The site on this Clan AA aspartic protease posed a problem of mixed chemistry. Its exposed strands and neighboring loops placed greasy side chains among arginines and acidic residues, so a binder had to cover nonpolar surface while satisfying the polar groups around it.

Target sequence: MIRGAVNAAYEPIVRIAVRGPSGLSREIEAIVDTGYNGYLTLPPALASALELPFVTSNPGLLADGTEVTFEVRSATVLWDGHPRDIDAHMSDATPLIGMRLLDGHSLHMDVLDGGRVAIAPLTAEPSTP

Starting nanobody (VHH): QVQLVESGGGLVQAGGSLRLSCAVSGRTSSVYAVGWFRQAPGKEREFVATILWIYDWPLYADSVKGRFTISRDTAKNMVFLQMNSLKIEDTALYYCAVATGSDDYSIYSPDEYDYWGQGTQVTVSS

Backbone model:
């Protein structure tokens, strides 16, 4: 089970550990974002510090029509007590946890300042009465 | 049943180094993490560092990051804490602890560690 809290800005925050292939790691705060359908977003500076390997670049457009590339790098996340290899999108914003990382888990949030956040696997069999 | 024996504590000047050792014995196949906690007089036990045993993944408290290094020797069932650039604030009784649960929440809380050593004193003087 992964635990966190809703903050005063109404962001559901959890702490996760991220590791690169050299074994360098960092613990980060990330926003649980059910509107993001990827795995995880990370700042490029953190990806460089952890030596995260390049996977691909995708072209995209900003709102002003400027062409940019969106990098994808591979990372290992400590997810529910176990290492999980995932693709991270590079973004300068606060890290986001997306629906692909949540796959196979229930998400509970008490939506108020200081409310509980809990992410748990969907694998328990019911108790026999 | 897991047994833990710490060693390597002592008196050291500020800026100096010590290496703590933790010998882990008994039912070691159930070990998830081996961590170091410390307790100064009148304070709660605080997390220092842990290593996720089966993954060789070290994690550190912010207060020790860059100064302390946790490592393991699987052949000897040993965990080490190399403490460099010691500060007076690092003075405490240092405990080795084992968690057998796989919940990543457990690695930062002393309540989630199932087995504890007796502790080894580290004293940093000016």
């Amino acid at each position: 089970m992964i635990r966190g809290a809703v903050n005063a800005a109404y962001e559901p925050i959890v702490r996760i550990a991220v590791r690169g292939p050299s074994g360098l790691s960092r613990e980060i705060e990330a926003i649980v974002d059910t509107g993001y359908n990827g795995y995880l977003t990370l700042p490029p500076a953190l990806a460089s510090a952890l030596e995260l390997p390049f996977v691909t670049s995708n072209p995209g457009l900003l709102a002003d029509g400027t062409e940019v590339t969106f990098e994808v790098r591979s990372a290992t996340v400590l997810w529910d007590g176990h290492p999980r290899d995932i693709d991270a999108h590079m973004s300068d914003a606060t890290p986001l946890i997306g629906m692909r990382l949540l796959d196979g888990h229930s998400l509970h949030m008490d939506v108020l300042d200081g409310g509980r956040v809990a992410i748990a696997p969907l694998t328990a069999e019911p108790s026999t009465p | 049943q897991v047994q833990l024996v710490e060693s390597g504590g002592g008196l050291v000047q500020a800026g100096g180094s010590l290496r703590l050792s933790c010998a882990v014995s008994g039912r070691t196949s159930s070990v998830y993490a081996v961590g170091w906690f410390r307790q100064a007089p009148g304070k709660e036990r605080e997390f220092v560092a842990t290593i996720l045993w089966i993954y060789d993944w070290p994690l550190y408290a912010d207060s020790v990051k860059g100064r302390f290094t946790i490592s393991r020797d699987t052949a000897k069932n040993m965990v080490f804490l190399q403490m460099n650039s010691l500060k007076i604030e690092d003075t405490a009784l240092y405990y080795c602890a084992v968690a057998t649960g796989s919940d990543d929440y457990s690695i930062y809380s002393p309540d989630e560690y199932d087995y504890w050593g007796q502790g080894t004193q580290v004293t940093v003087s000016s």

Residues were numbered sequentially along each chain, without an antibody scheme. Every structure, and every gain, loss or tie in affinity, was a computed estimate rather than a measurement.

In the starting model, binder W57 in CDR2 lay across target A17, V18, R19, S25, T76, V77, L78 and P83. Nearby, binder L52 touched target L78 and binder Y55 met target H82 and P83. Binder Y32 in CDR1 reached target G81, and binder Y108 in CDR3 hydrogen-bonded to target E27.

The first candidate, I54K+S102T, had higher predicted affinity than the start. Binder position 54 in CDR2 made no lasting contact with either side chain. In CDR3, S102 had grazed target H82, whereas T102 grazed target D80 and G81, and binder Y105 newly packed against target I2. These modest changes did not single out either replacement, and both were kept.

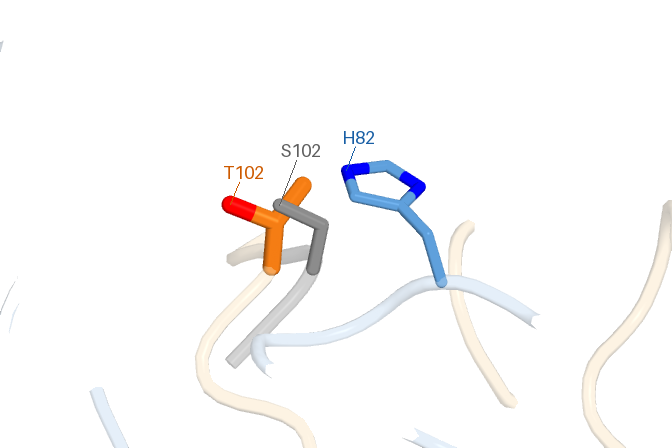
S102T beside target H82, with the old side chain in gray, the new one in orange and target residues in blue. These views use one predicted model apiece and draw its polar contacts as dashes; a bond that most other predictions lack is treated as absent in the text.

W57L, in CDR2, gave a far poorer predicted binder than the best design so far. The tryptophan had spanned a broad patch of target strands and hydrogen-bonded to target S25, but with leucine no reliable pose emerged. Leucine, though hydrophobic, probably could not replace the wide, flat indole, and it offered no side-chain donor.

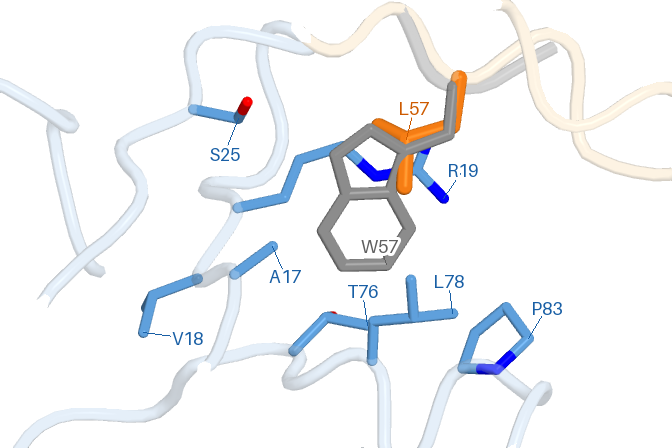
W57L overlaid on the earlier pose, with target A17, V18, R19, S25, T76, L78 and P83.

Predicted affinity rose with D104Y in CDR3. The aspartate had only brushed target M1, while the tyrosine packed against target L78 and hydrogen-bonded to target E27. A ring tipped with a hydroxyl plausibly suited this meeting of nonpolar and acidic surface. Binder E112 lost its salt bridge to target R3 and binder W57 its bond to target S25, but binder D56 gained a backbone hydrogen bond with target R19. Y104 was carried forward.

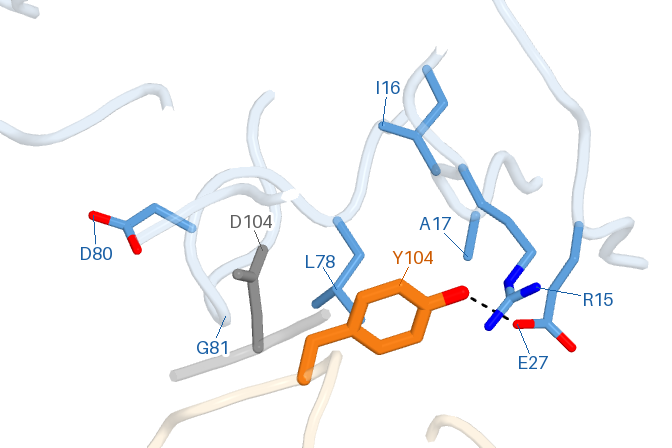
D104Y among target R15, I16, A17, E27, L78, D80 and G81.

Y32I+L52D+Y105R was far inferior by the score and yielded no dependable pose. Binder Y32 had hydrogen-bonded to the backbone of target G81, binder L52 had packed against target L78, and binder Y105 in CDR3 had covered target I2 and R3 while bonding to the backbone of target R15. Placing a carboxylate against leucine, or an arginine among arginines, could each have been costly, but the effects could not be separated.

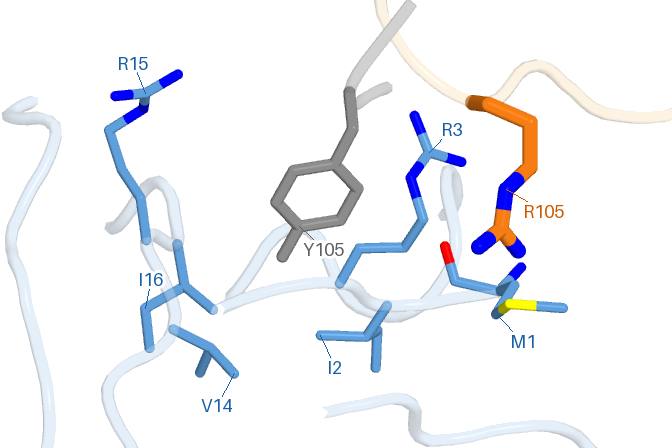
Y105R overlaid on the earlier pose, near target M1, I2, R3, V14, R15 and I16.

With T102H in CDR3, predicted affinity was lower. Threonine had lightly touched target D80, G81 and H82, and histidine brushed only G81. The larger ring may have fitted this loop less well, although such faint contacts explained little.

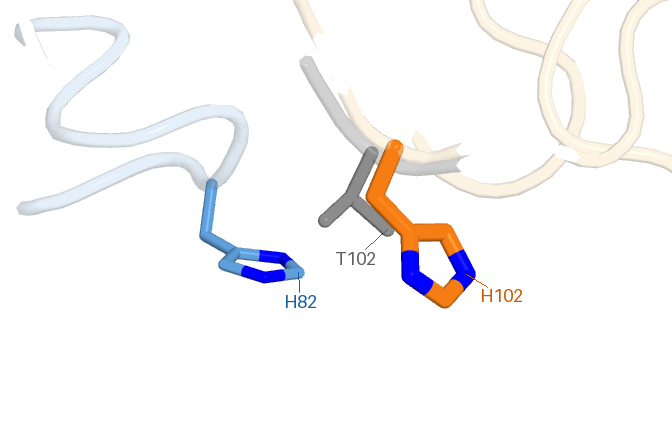
T102H next to target H82.

The candidate W57N+Y108N was a much poorer predicted binder, with no trustworthy pose. It removed both the broad packing of binder W57 and the side chain of binder Y108, which had hydrogen-bonded to target E27. Given the earlier leucine result, losing the indole may have been enough, so the cost of Y108N remained unknown.

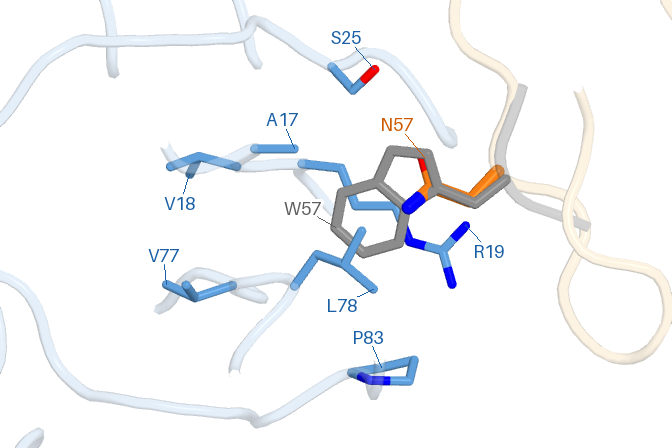
W57N overlaid on the earlier pose, with target A17, V18, R19, S25, V77, L78 and P83.

Y32F, in CDR1, proved inferior by the score. Tyrosine had packed on target G81 and hydrogen-bonded to its backbone, while phenylalanine made only glancing contact there. In this background, the hydroxyl apparently helped hold the ring against the target loop.

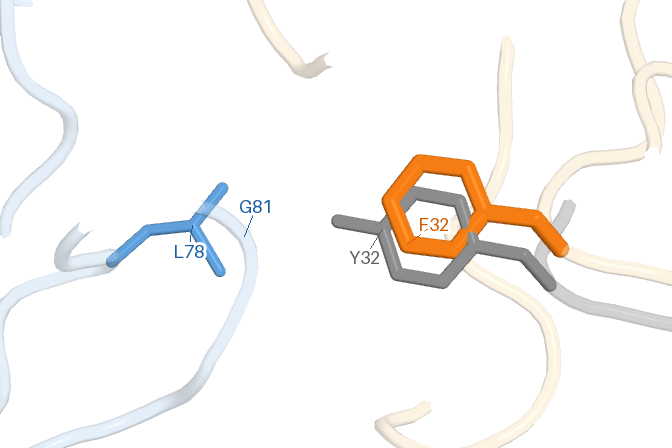
Y32F near target L78 and G81.

G101R in CDR3 lowered predicted affinity. Neither residue held a steady contact with the target. Binder W57 regained its bond to target S25, but binder D103 lost a salt bridge to target R3 and binder D56 its backbone bond with target R19. Replacing a flexible glycine may have altered the loop and acted indirectly.

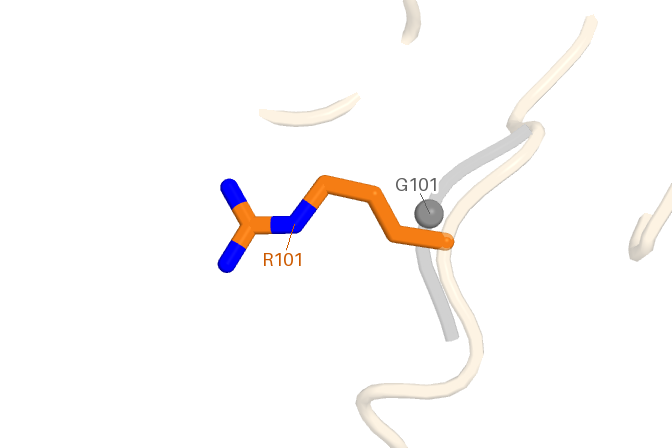
G101R, with no target residue close enough to be drawn.

Y32F+A99L+G101R was a better predicted binder than the best design so far, although two of its replacements had each been inferior alone. Binder F32 gave up the tyrosine's hydrogen bond but now packed against target L78 as well as G81. Binder R101 came close to the like charge of target R3, and position 99 in CDR3 made no steady target contact before or after. Binder Y55 bonded to the backbone of target G81, W57 bonded to target S25 and L59 packed on that serine, while backbone bonds with target R19 and the bond from binder Y104 to target E27 disappeared.

Adding A99L had thus reversed the separate results, perhaps by reshaping how the binder's loops sat together. It was never tested alone, so the gain belonged to the combination, and all three replacements stayed.

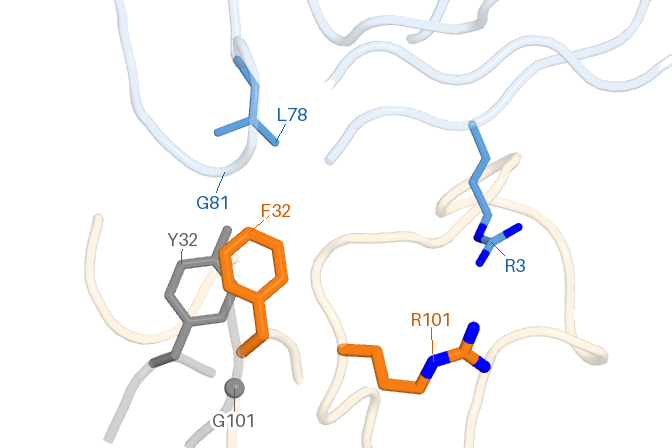
Y32F and G101R with target R3, L78 and G81.

Predicted affinity fell sharply with I107P in CDR3. Isoleucine had made a backbone hydrogen bond with target E27, whereas proline kept no stable contact. Proline lacks an amide hydrogen and restricts the backbone, either of which could explain the loss. The pose shifted, pulling binder F32 off target L78 and binder L59 off target S25 and R26, and new packing by binder Y104 and Y105 did not compensate.

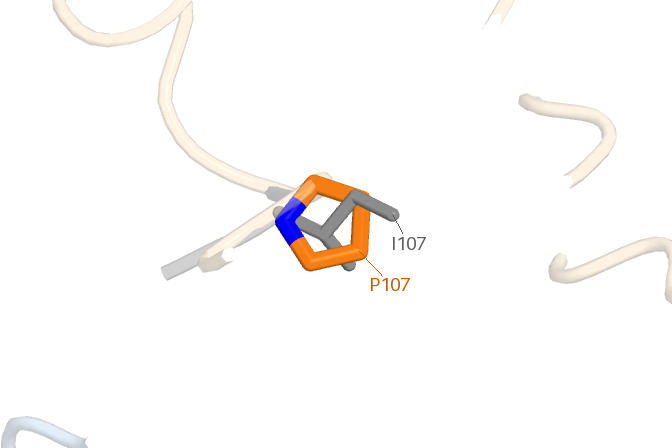
I107P with the earlier binder overlaid on the new pose and no target residue near enough to be drawn.

Y105W+S106Q, also in CDR3, was far inferior by the score. Binder Y105 had packed against target G4 and R15, and binder S106 had hydrogen-bonded to target R15 and E27. The candidate had no convincing pose. Both replacements added bulk and may have crowded these strands, but neither was tested separately.

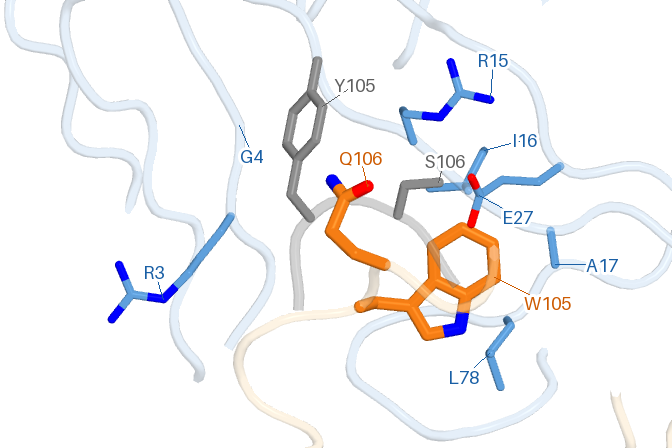
Y105W+S106Q overlaid on the earlier pose, with target R3, G4, R15, I16, A17, E27 and L78.

V31T+P58H raised predicted affinity. Binder position 31 in CDR1 remained without steady target contact, and H58 in CDR2 skimmed target G23 and S25 just as proline had. The neighboring binder L59 gained packing on target A17. The direct contacts did not explain the improvement, and both replacements were retained.

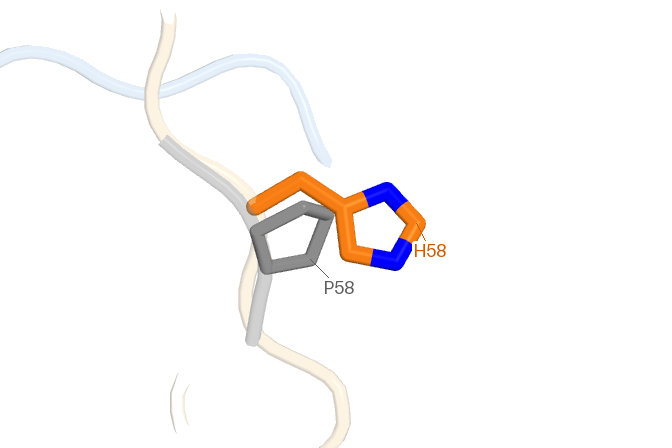
P58H, with no target residue within drawing range.

L52F+D56Y+Y105F made a far poorer predicted binder, even though the replaced positions kept their partners. Binder F52 still packed on target L78, Y56 still grazed target R19, and F105 still covered target R3, G4 and R15. However, binder W57 lost its hold on target S25, and binder L59 traded target A17 for E27. Extra bulk in CDR2 might have displaced them, though the missing hydroxyl at 105 could also have mattered.

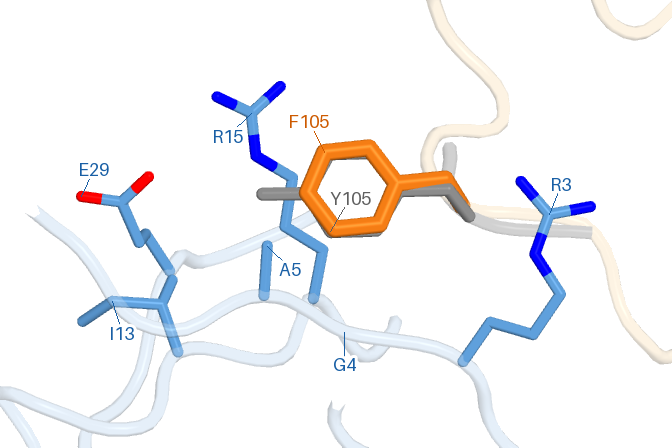
Y105F among target R3, G4, A5, I13, R15 and E29.

For F32Y+L99Q, predicted affinity was much lower. Binder Y32 recovered its hydrogen bond to the backbone of target G81 but no longer packed on target L78. Binder Q99, like leucine, made no steady target contact. Binder L59 lost target S25 and R26, and binder T102 lost target G81. Since tyrosine had served well earlier, the result suggested that a polar residue at 99 unsettled the loops, or that the preferred ring at 32 depended on its surroundings.

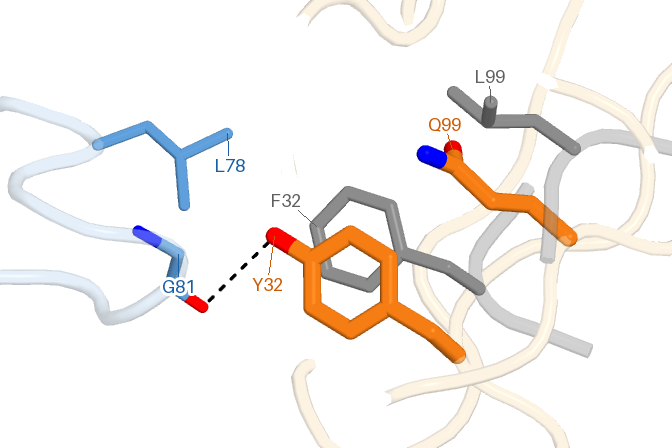
F32Y+L99Q with target L78 and G81.

Y55M, in CDR2, came out inferior by the score. Methionine preserved the packing on target P83 but lost the tyrosine's hydrogen bonds to target H82 and the G81 backbone, and binder L59 again moved from target A17 to E27. Nonpolar contact alone seemed insufficient at this polar edge.

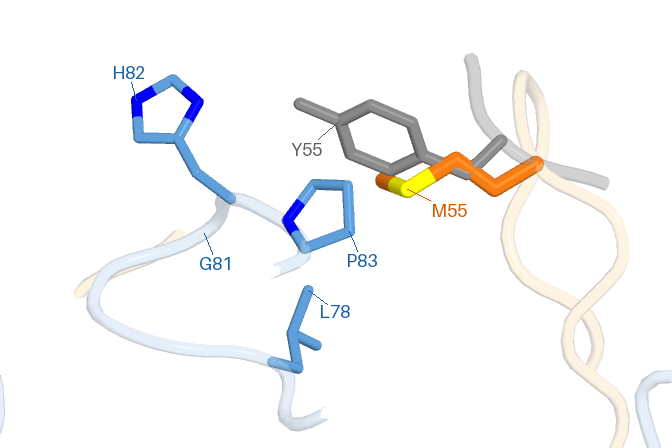
Y55M beside target L78, G81, H82 and P83.

The best design overall carried V31T+Y32F+I54K+P58H+A99L+G101R+S102T+D104Y. Its predicted affinity was far higher than that of the start, and its interface was modelled with confidence.

Final sequence: QVQLVESGGGLVQAGGSLRLSCAVSGRTSSTFAVGWFRQAPGKEREFVATILWKYDWHLYADSVKGRFTISRDTAKNMVFLQMNSLKIEDTALYYCAVLTRTDYYSIYSPDEYDYWGQGTQVTVSS

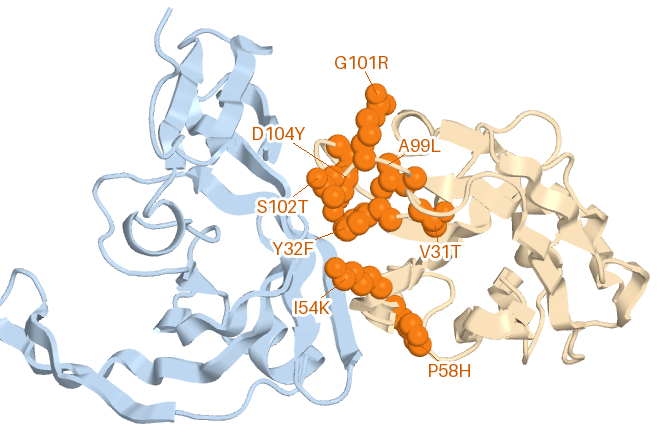
The final complex, with the target in pale blue, the binder in pale orange and side chains that differ from the start as orange spheres.

The predictions favored a broad aromatic at binder position 57, where tryptophan covered the target strands from A17 to P83. Around it, they favored leucines at binder 52 and 59 and a tyrosine at 55 that could both pack and hydrogen-bond along target G81 to P83. Phenylalanine at binder 32 was preferred only alongside L99 and R101, so those were best kept together.

In CDR3, the predictions favored tyrosine over aspartate at 104 and threonine over histidine at 102. The best model also used binder Y105 against target R3, G4 and R15, a small S106 bonded to target R15 and E27, the I107 backbone and Y108 at target E27, and acidic E112 opposite target R3. The clearest things to avoid were a smaller side chain at binder 57, proline at 107 and loss of hydrogen bonding at 55. Combined replacements gave more tentative warnings against charge or extra bulk at 52, enlargement of 105 and 106, and a polar residue at 99.